Interviewer: The target is a YqcC-like domain-containing protein: MNTENQVRQILEDIEQAMRDEKLWHATPPEAEAFESKEPFSVDTMSAEQWLQWVLVPRMYALLEAQAPLPTRFAITPYFEVAMPEALRLLSQLQRLDDLLNIED

The starting binder is a nanobody, numbered sequentially: QVQLVQSGGGLVQAGGSLRLSCAASVRGSLIYQMGWYRQAPGKQRELVADITISGYTNYADSGKGRFTISRDNAKNTVYLQMNRLKPEDTAVYYCHAYVPDSPDREAWGQGTQVTVSS

Computed backbone of the complex, before any changes:
Amino acid sequence: MNTENQVRQILEDIEQAMRDEKLWHATPPEAEAFESKEPFSVDTMSAEQWLQWVLVPRMYALLEAQAPLPTRFAITPYFEVAMPEALRLLSQLQRLDDLLNIED
Amino acid sequence: QVQLVQSGGGLVQAGGSLRLSCAASVRGSLIYQMGWYRQAPGKQRELVADITISGYTNYADSGKGRFTISRDNAKNTVYLQMNRLKPEDTAVYYCHAYVPDSPDREAWGQGTQVTVSS
């Protein structure tokens, strides 16, 4: 399975884990929330909002465009602090980090 | 700019069915989520159903079991099949899309009237 297909599978598993753990929201944050210049938009979004409305859609957009995927990718530590009890989601985020954080 | 063009509304007797369609005009932008909202006179707009690019669906309780949302990603088109319609379903139905790369991130259709007579 190539990296693109592995990322697609992990993104689907992330979406499923968010739904199973009641972290999925029906509507996006207000438009101003997306203007944050802080990492993870910590000043304007919750961790689950950023994951659902910023990261996951961006990853799908890169995949659909066959664009380069990010490297030096490490998001799991942020979520371990933000939602330490979301164990199924954290497992999937670690899979994504392991796959993409390969830059030496 | 994403434009959403709706079709498929109208007048139907209670117990009947309608299918709403909404096609997005977009070039190169991802449409991550599409869905349907409705607004009855004097009420706030409310979610009916939505669906992500991966096919995951969410339904409001009011139409659960009677309404089915589906999506054709190749055509950037979302559908709402409404069965066993009730007079309470009478509203203007709005198509919605979440487009992360657009300036406003969201787009709305023009609205289509659904009227269910008793």

Where do they meet?

Designer: On a largely helical face of the target, where Trp24, Pro28, Phe34, Trp53, Val56, Pro57 and Tyr60 offer hydrophobic surface beside polar Glu15 and Arg19. All three nanobody CDRs take part. Every structure and outcome here is predicted, not measured.

Interviewer: Is the Y32M/Y56D variant better, worse or a tie?

Designer: Far worse, by prediction, with no reliable pose. In the starting design, CDR1's Tyr32 hydrogen-bonds to target Glu15 and lies against Trp24, Val56, Pro57 and Tyr60. CDR2's Tyr56 rests on target Glu15, Gln16 and Arg19. Both rings go at once, so either loss could matter.

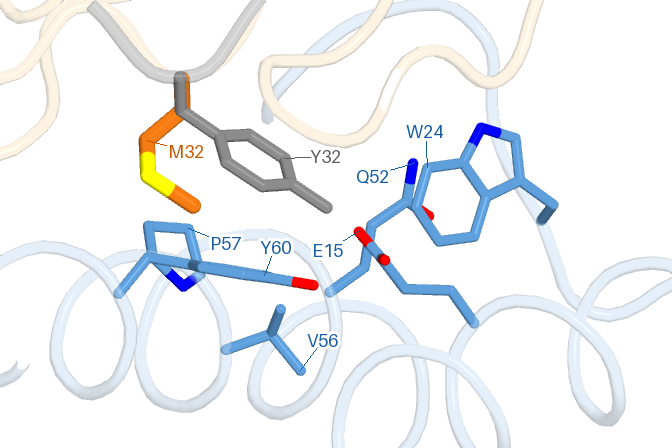
Y32M overlaid on the earlier pose near target Glu15, Trp24 and Tyr60, with the old side chain gray, the new orange and target residues blue. The close-ups each come from a single predicted structure, whose polar contacts are dashed; the description keeps to bonds found in a majority of the models.

Interviewer: Briefly, what does L30I/Y32M do to binding?

Designer: It impairs predicted binding. In CDR1, Ile30 loses leucine's contact with target Pro57. Met32 keeps target Pro57 and Tyr60 but loses Trp24, Val56 and the Glu15 hydrogen bond. A flexible chain probably covers this patch less well than a broad ring.

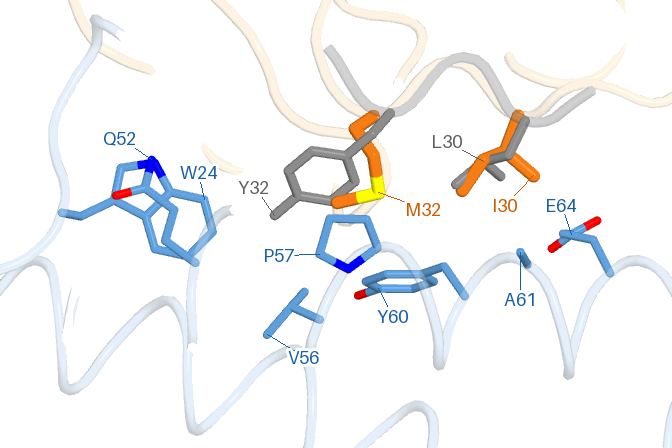
L30I/Y32M near target Trp24, Pro57 and Tyr60.

Interviewer: Which binds more tightly, Y56G/T57I/Y98G or the working design?

Designer: The working design, still our starting sequence, by a wide predicted margin. The variant has no dependable placement. CDR2 loses its Tyr56 ring and Thr57, which only grazes target Arg19. CDR3 loses Tyr98, whose contact with target Pro28, Phe34 and Trp53 glycine cannot plausibly replace.

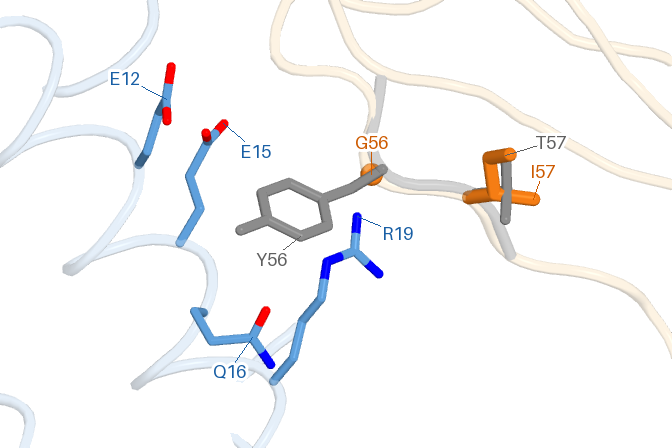
Y56G/T57I overlaid on the earlier pose near target Glu15, Gln16 and Arg19.

Interviewer: Does Y32L/R105L/E106H make a better, worse or equivalent binder?

Designer: A much worse one in the model, with its position uncertain. Leucine lacks binder Tyr32's ring and hydroxyl, while the CDR3 swaps replace Arg105 against target Phe34 and Glu106 against target Pro28. Their effects cannot be separated.

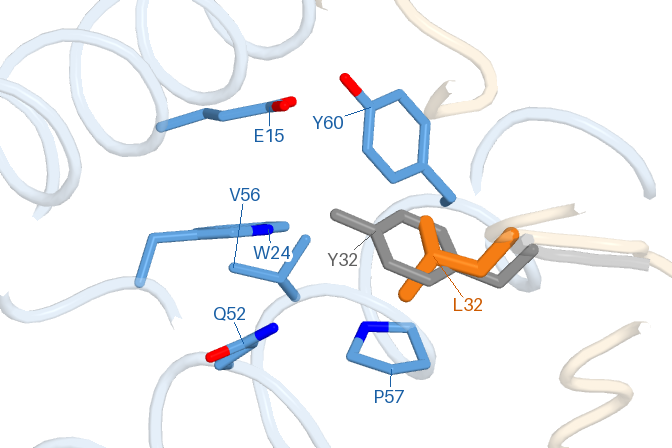
Y32L near target Glu15, Trp24 and Tyr60.

Interviewer: Is N58D/Y98F/P100V enhancing, neutral or detrimental for affinity?

Designer: Enhancing, as computed, so it becomes the working design. CDR2's Asn58 hardly reaches target Arg19, whereas negatively charged Asp58 forms a salt bridge with it. Phe98 gives up a hydrogen bond to target Trp53's backbone but keeps the ring packing and adds Pro57. Val100 touches target Pro57, as proline does, and binder Thr52 gains a hydrogen bond to target Glu15. The charge pair is a plausible contributor, though no swap is isolated.

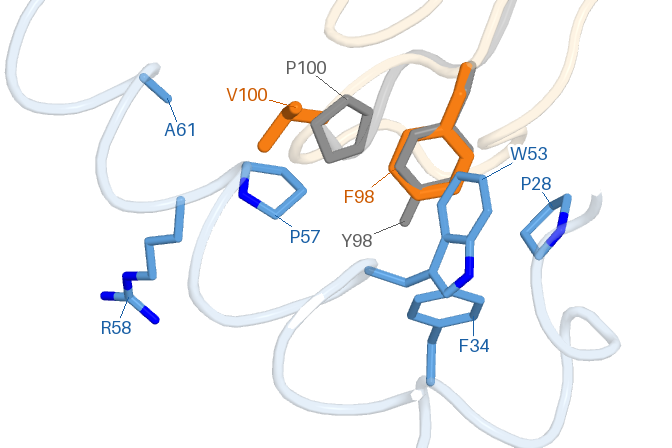
Y98F/P100V near target Phe34, Trp53 and Pro57.

Interviewer: How would you tag L30M/Y32V?

Designer: Predicted far worse, without a settled pose. In the working design, Leu30 sits against target Tyr60, Ala61 and Glu64. Methionine might manage that, but valine looks too short to span binder Tyr32's patch from target Trp24 to Tyr60.

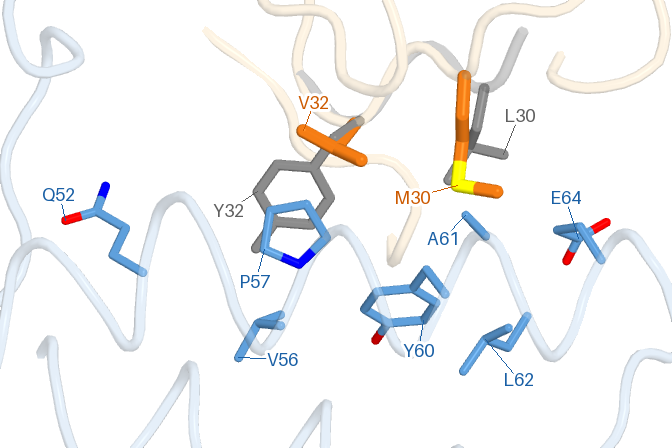
L30M/Y32V overlaid on the earlier pose near target Pro57, Tyr60 and Glu64.

Interviewer: And binding with L30T/Y56V/F98Y?

Designer: Essentially no predicted effect, so the working design stays. Smaller Thr30 keeps only target Ala61, and Val56 loses target Gln16. Tyr98's hydroxyl restores the bond to target Trp53's backbone, and framework Tyr37 gains one to target Ala26's backbone. Gains may offset losses, and binder position 56 apparently can do without a ring.

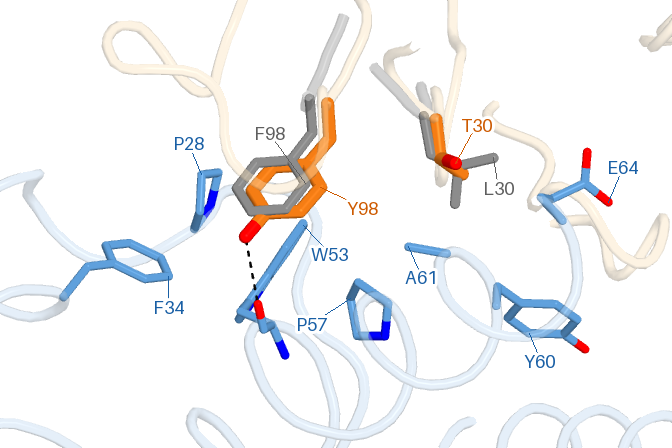
L30T/F98Y near target Phe34, Trp53 and Ala61.

Interviewer: How does Y32D/Y56L/F98M compare with the working design?

Designer: The working design should bind far more tightly, and the variant finds no convincing pose. The binder loses rings in all three CDRs. Asp32 would also put a charge against target Trp24, Val56 and Pro57, which is probably costly.

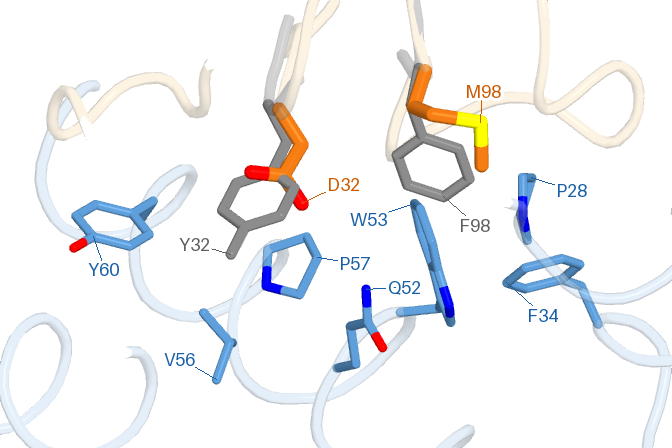
Y32D/F98M overlaid on the earlier pose near target Phe34, Trp53 and Tyr60.

Interviewer: How do you evaluate Y32K/I53L?

Designer: As a much worse binder, with no trustworthy placement predicted. Lysine offers the opposite charge at binder position 32, but still no flat surface for that hydrophobic patch. Leu53 also reshapes the CDR2 side chain that meets target Tyr60.

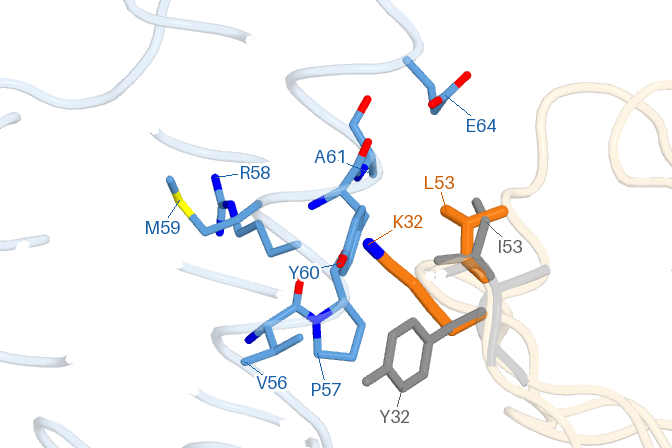
Y32K/I53L overlaid on the earlier pose near target Val56, Pro57 and Tyr60.

Interviewer: How would you classify S54T/D101R?

Designer: Detrimental to predicted affinity. In CDR2, Thr54 keeps serine's hydrogen bond to target Glu15 but trades contact with Glu12 for Tyr60. Binder Tyr32 and Thr52 both lose target Trp24, so the added methyl may shift the fit. CDR3 position 101 makes no lasting contact either way, though its charge reversal could matter.

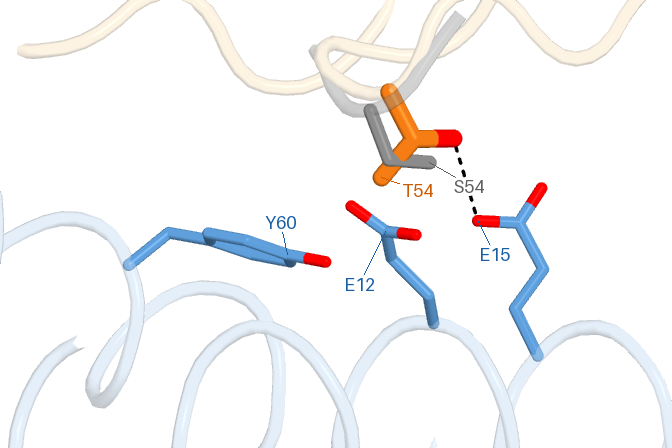
S54T near target Glu12, Glu15 and Tyr60.

Interviewer: Better, worse or a tie for I53S/F98W/E106K?

Designer: Computed to be far worse, with the pose unresolved. Serine offers target Tyr60 less hydrophobic surface than binder Ile53 does. Tryptophan may be too bulky for binder Phe98's place by target Phe34 and Trp53, and Lys106 reverses a charge beside target Pro28. Any could contribute.

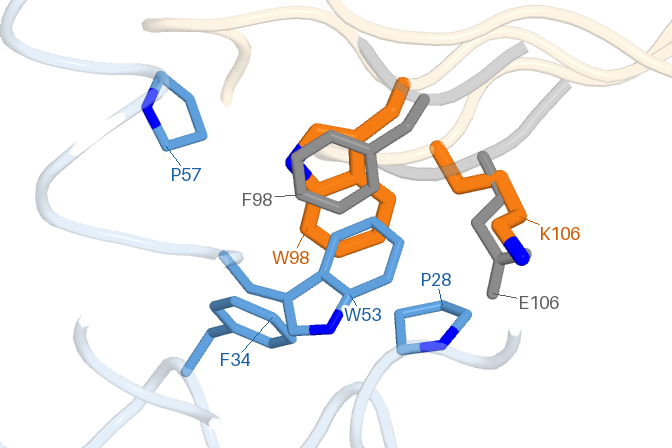
F98W/E106K near target Pro28, Phe34 and Trp53.

Interviewer: What does S54P/D58A do to binding?

Designer: It is expected to impair it. Pro54 still touches target Glu12 but has no hydroxyl for Glu15, and Ala58 loses the salt bridge to target Arg19. Binder Tyr32 picks up target Trp53 and Gln52's backbone, apparently too little to compensate.

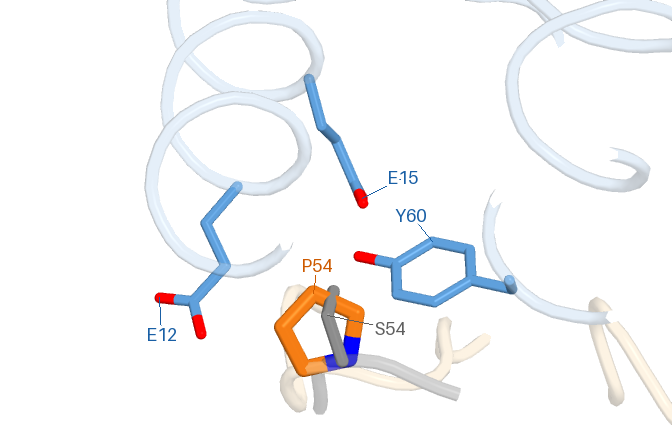
S54P near target Glu12, Glu15 and Tyr60.

Interviewer: Which binds more tightly, S54M/R105G or the working design?

Designer: The prediction heavily favors the working design and cannot place the variant securely. Methionine replaces binder Ser54's small hydrogen-bond donor beside target Glu15 with nonpolar bulk, while Gly105 has no side chain to lay against target Phe34.

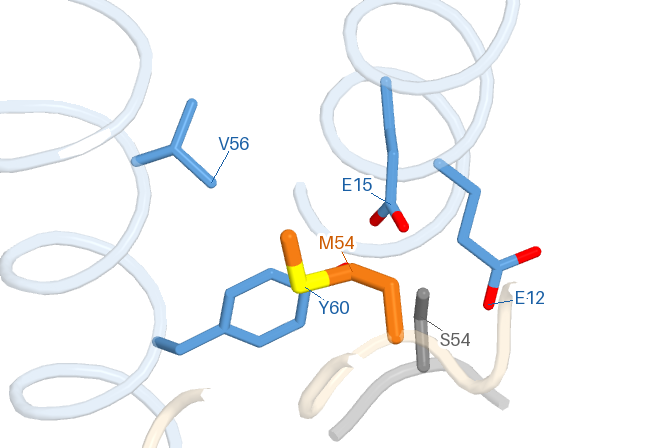
S54M overlaid on the earlier pose near target Glu12, Glu15 and Tyr60.

Interviewer: Is T52R/I53F/R105V a better, worse or equivalent binder?

Designer: Much worse in the calculation, with no clear binding mode. Binder Thr52 fits against target Trp24 while bonding to Glu15, and arginine may crowd that spot despite its complementary charge. Phe53 adds bulk by target Tyr60, and Val105 shortens the reach toward target Phe34.

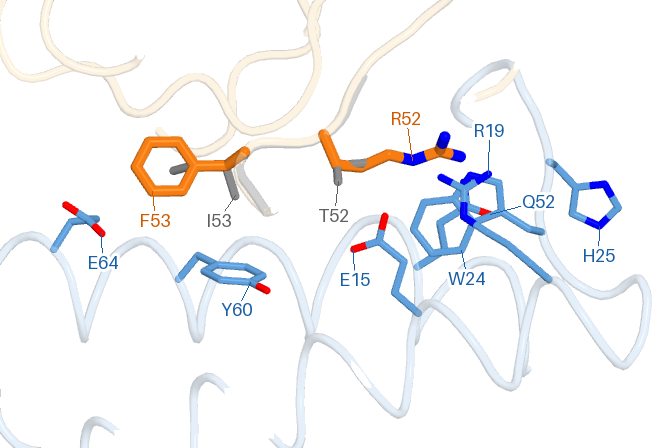
T52R/I53F overlaid on the earlier pose near target Glu15, Trp24 and Tyr60.

Interviewer: Enhancing, neutral or detrimental for T57W/F98Y/R105L?

Designer: Strongly detrimental, as modelled. Trp57, like threonine, only brushes target Arg19. Tyr98 regains its bond to target Trp53's backbone, and Leu105 still meets target Phe34. Binder Tyr56 loses its hydrogen bond to target Gln16 and its contact with Arg19, but these changes hardly explain so large a drop.

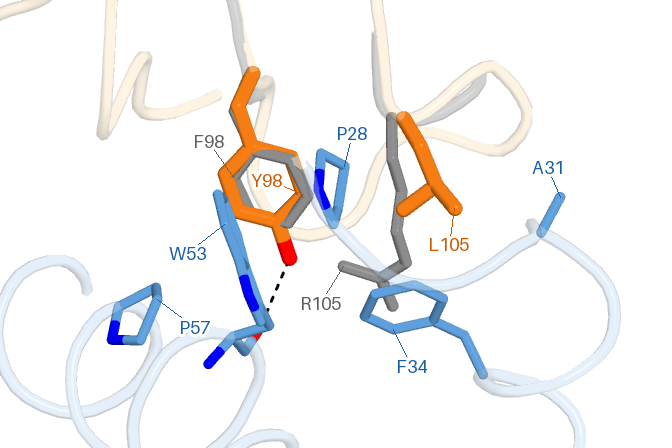
F98Y/R105L near target Pro28, Phe34 and Trp53.

Interviewer: What tag does S29L/Y56G get?

Designer: Better, by prediction, and both swaps carry forward. CDR1 position 29 has no steady contact as serine or leucine. Gly56 gives up tyrosine's packing and its hydrogen bond to target Gln16, and just skims Arg19. These contacts don't explain the gain. Glycine might let CDR2 settle more easily, but Leu29 could also act indirectly.

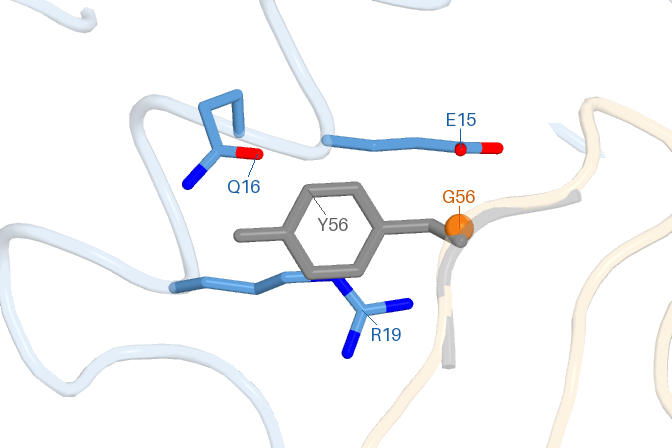
Y56G near target Glu15, Gln16 and Arg19.

Interviewer: Which design is best overall?

Designer: The one carrying S29L/Y56G/N58D/Y98F/P100V, predicted to bind far better than the start, with a confidently modelled interface: QVQLVQSGGGLVQAGGSLRLSCAASVRGLLIYQMGWYRQAPGKQRELVADITISGGTDYADSGKGRFTISRDNAKNTVYLQMNRLKPEDTAVYYCHAFVVDSPDREAWGQGTQVTVSS

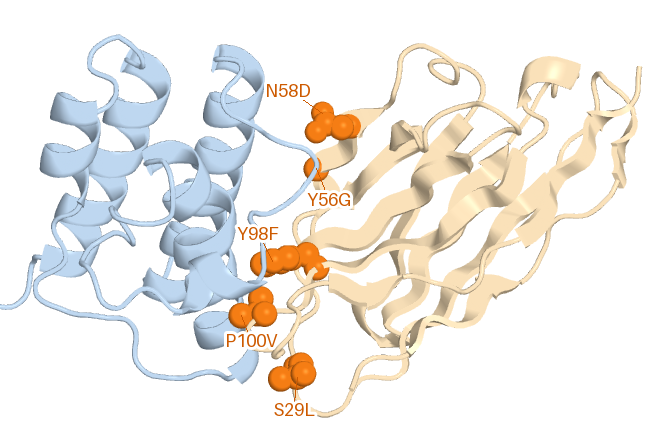
The final complex, with the target pale blue, the binder pale orange and side chains that differ from the start as orange spheres.

Interviewer: What does this target want from a binder?

Designer: The predictions favor aromatic rings on its hydrophobic patches. Binder Tyr32 spans target Trp24, Val56, Pro57 and Tyr60 and can bond to Glu15. Every variant replacing it fares worse, though always with other swaps. Binder position 98 suits phenylalanine or tyrosine against target Pro28, Phe34 and Trp53. Around these, the binder's aliphatic Leu30 and Ile53 cover target Tyr60, and Val100 covers Pro57.

At the polar edge, they favor small hydroxyl side chains, binder Thr52 and Ser54, for target Glu15, and an acid at binder position 58 for target Arg19. Binder position 56 can be small. They lean against a charged or nonaromatic residue at binder position 32, added bulk at 52 or 54, and replacing binder Arg105 beside target Phe34, although each warning rests on combined swaps.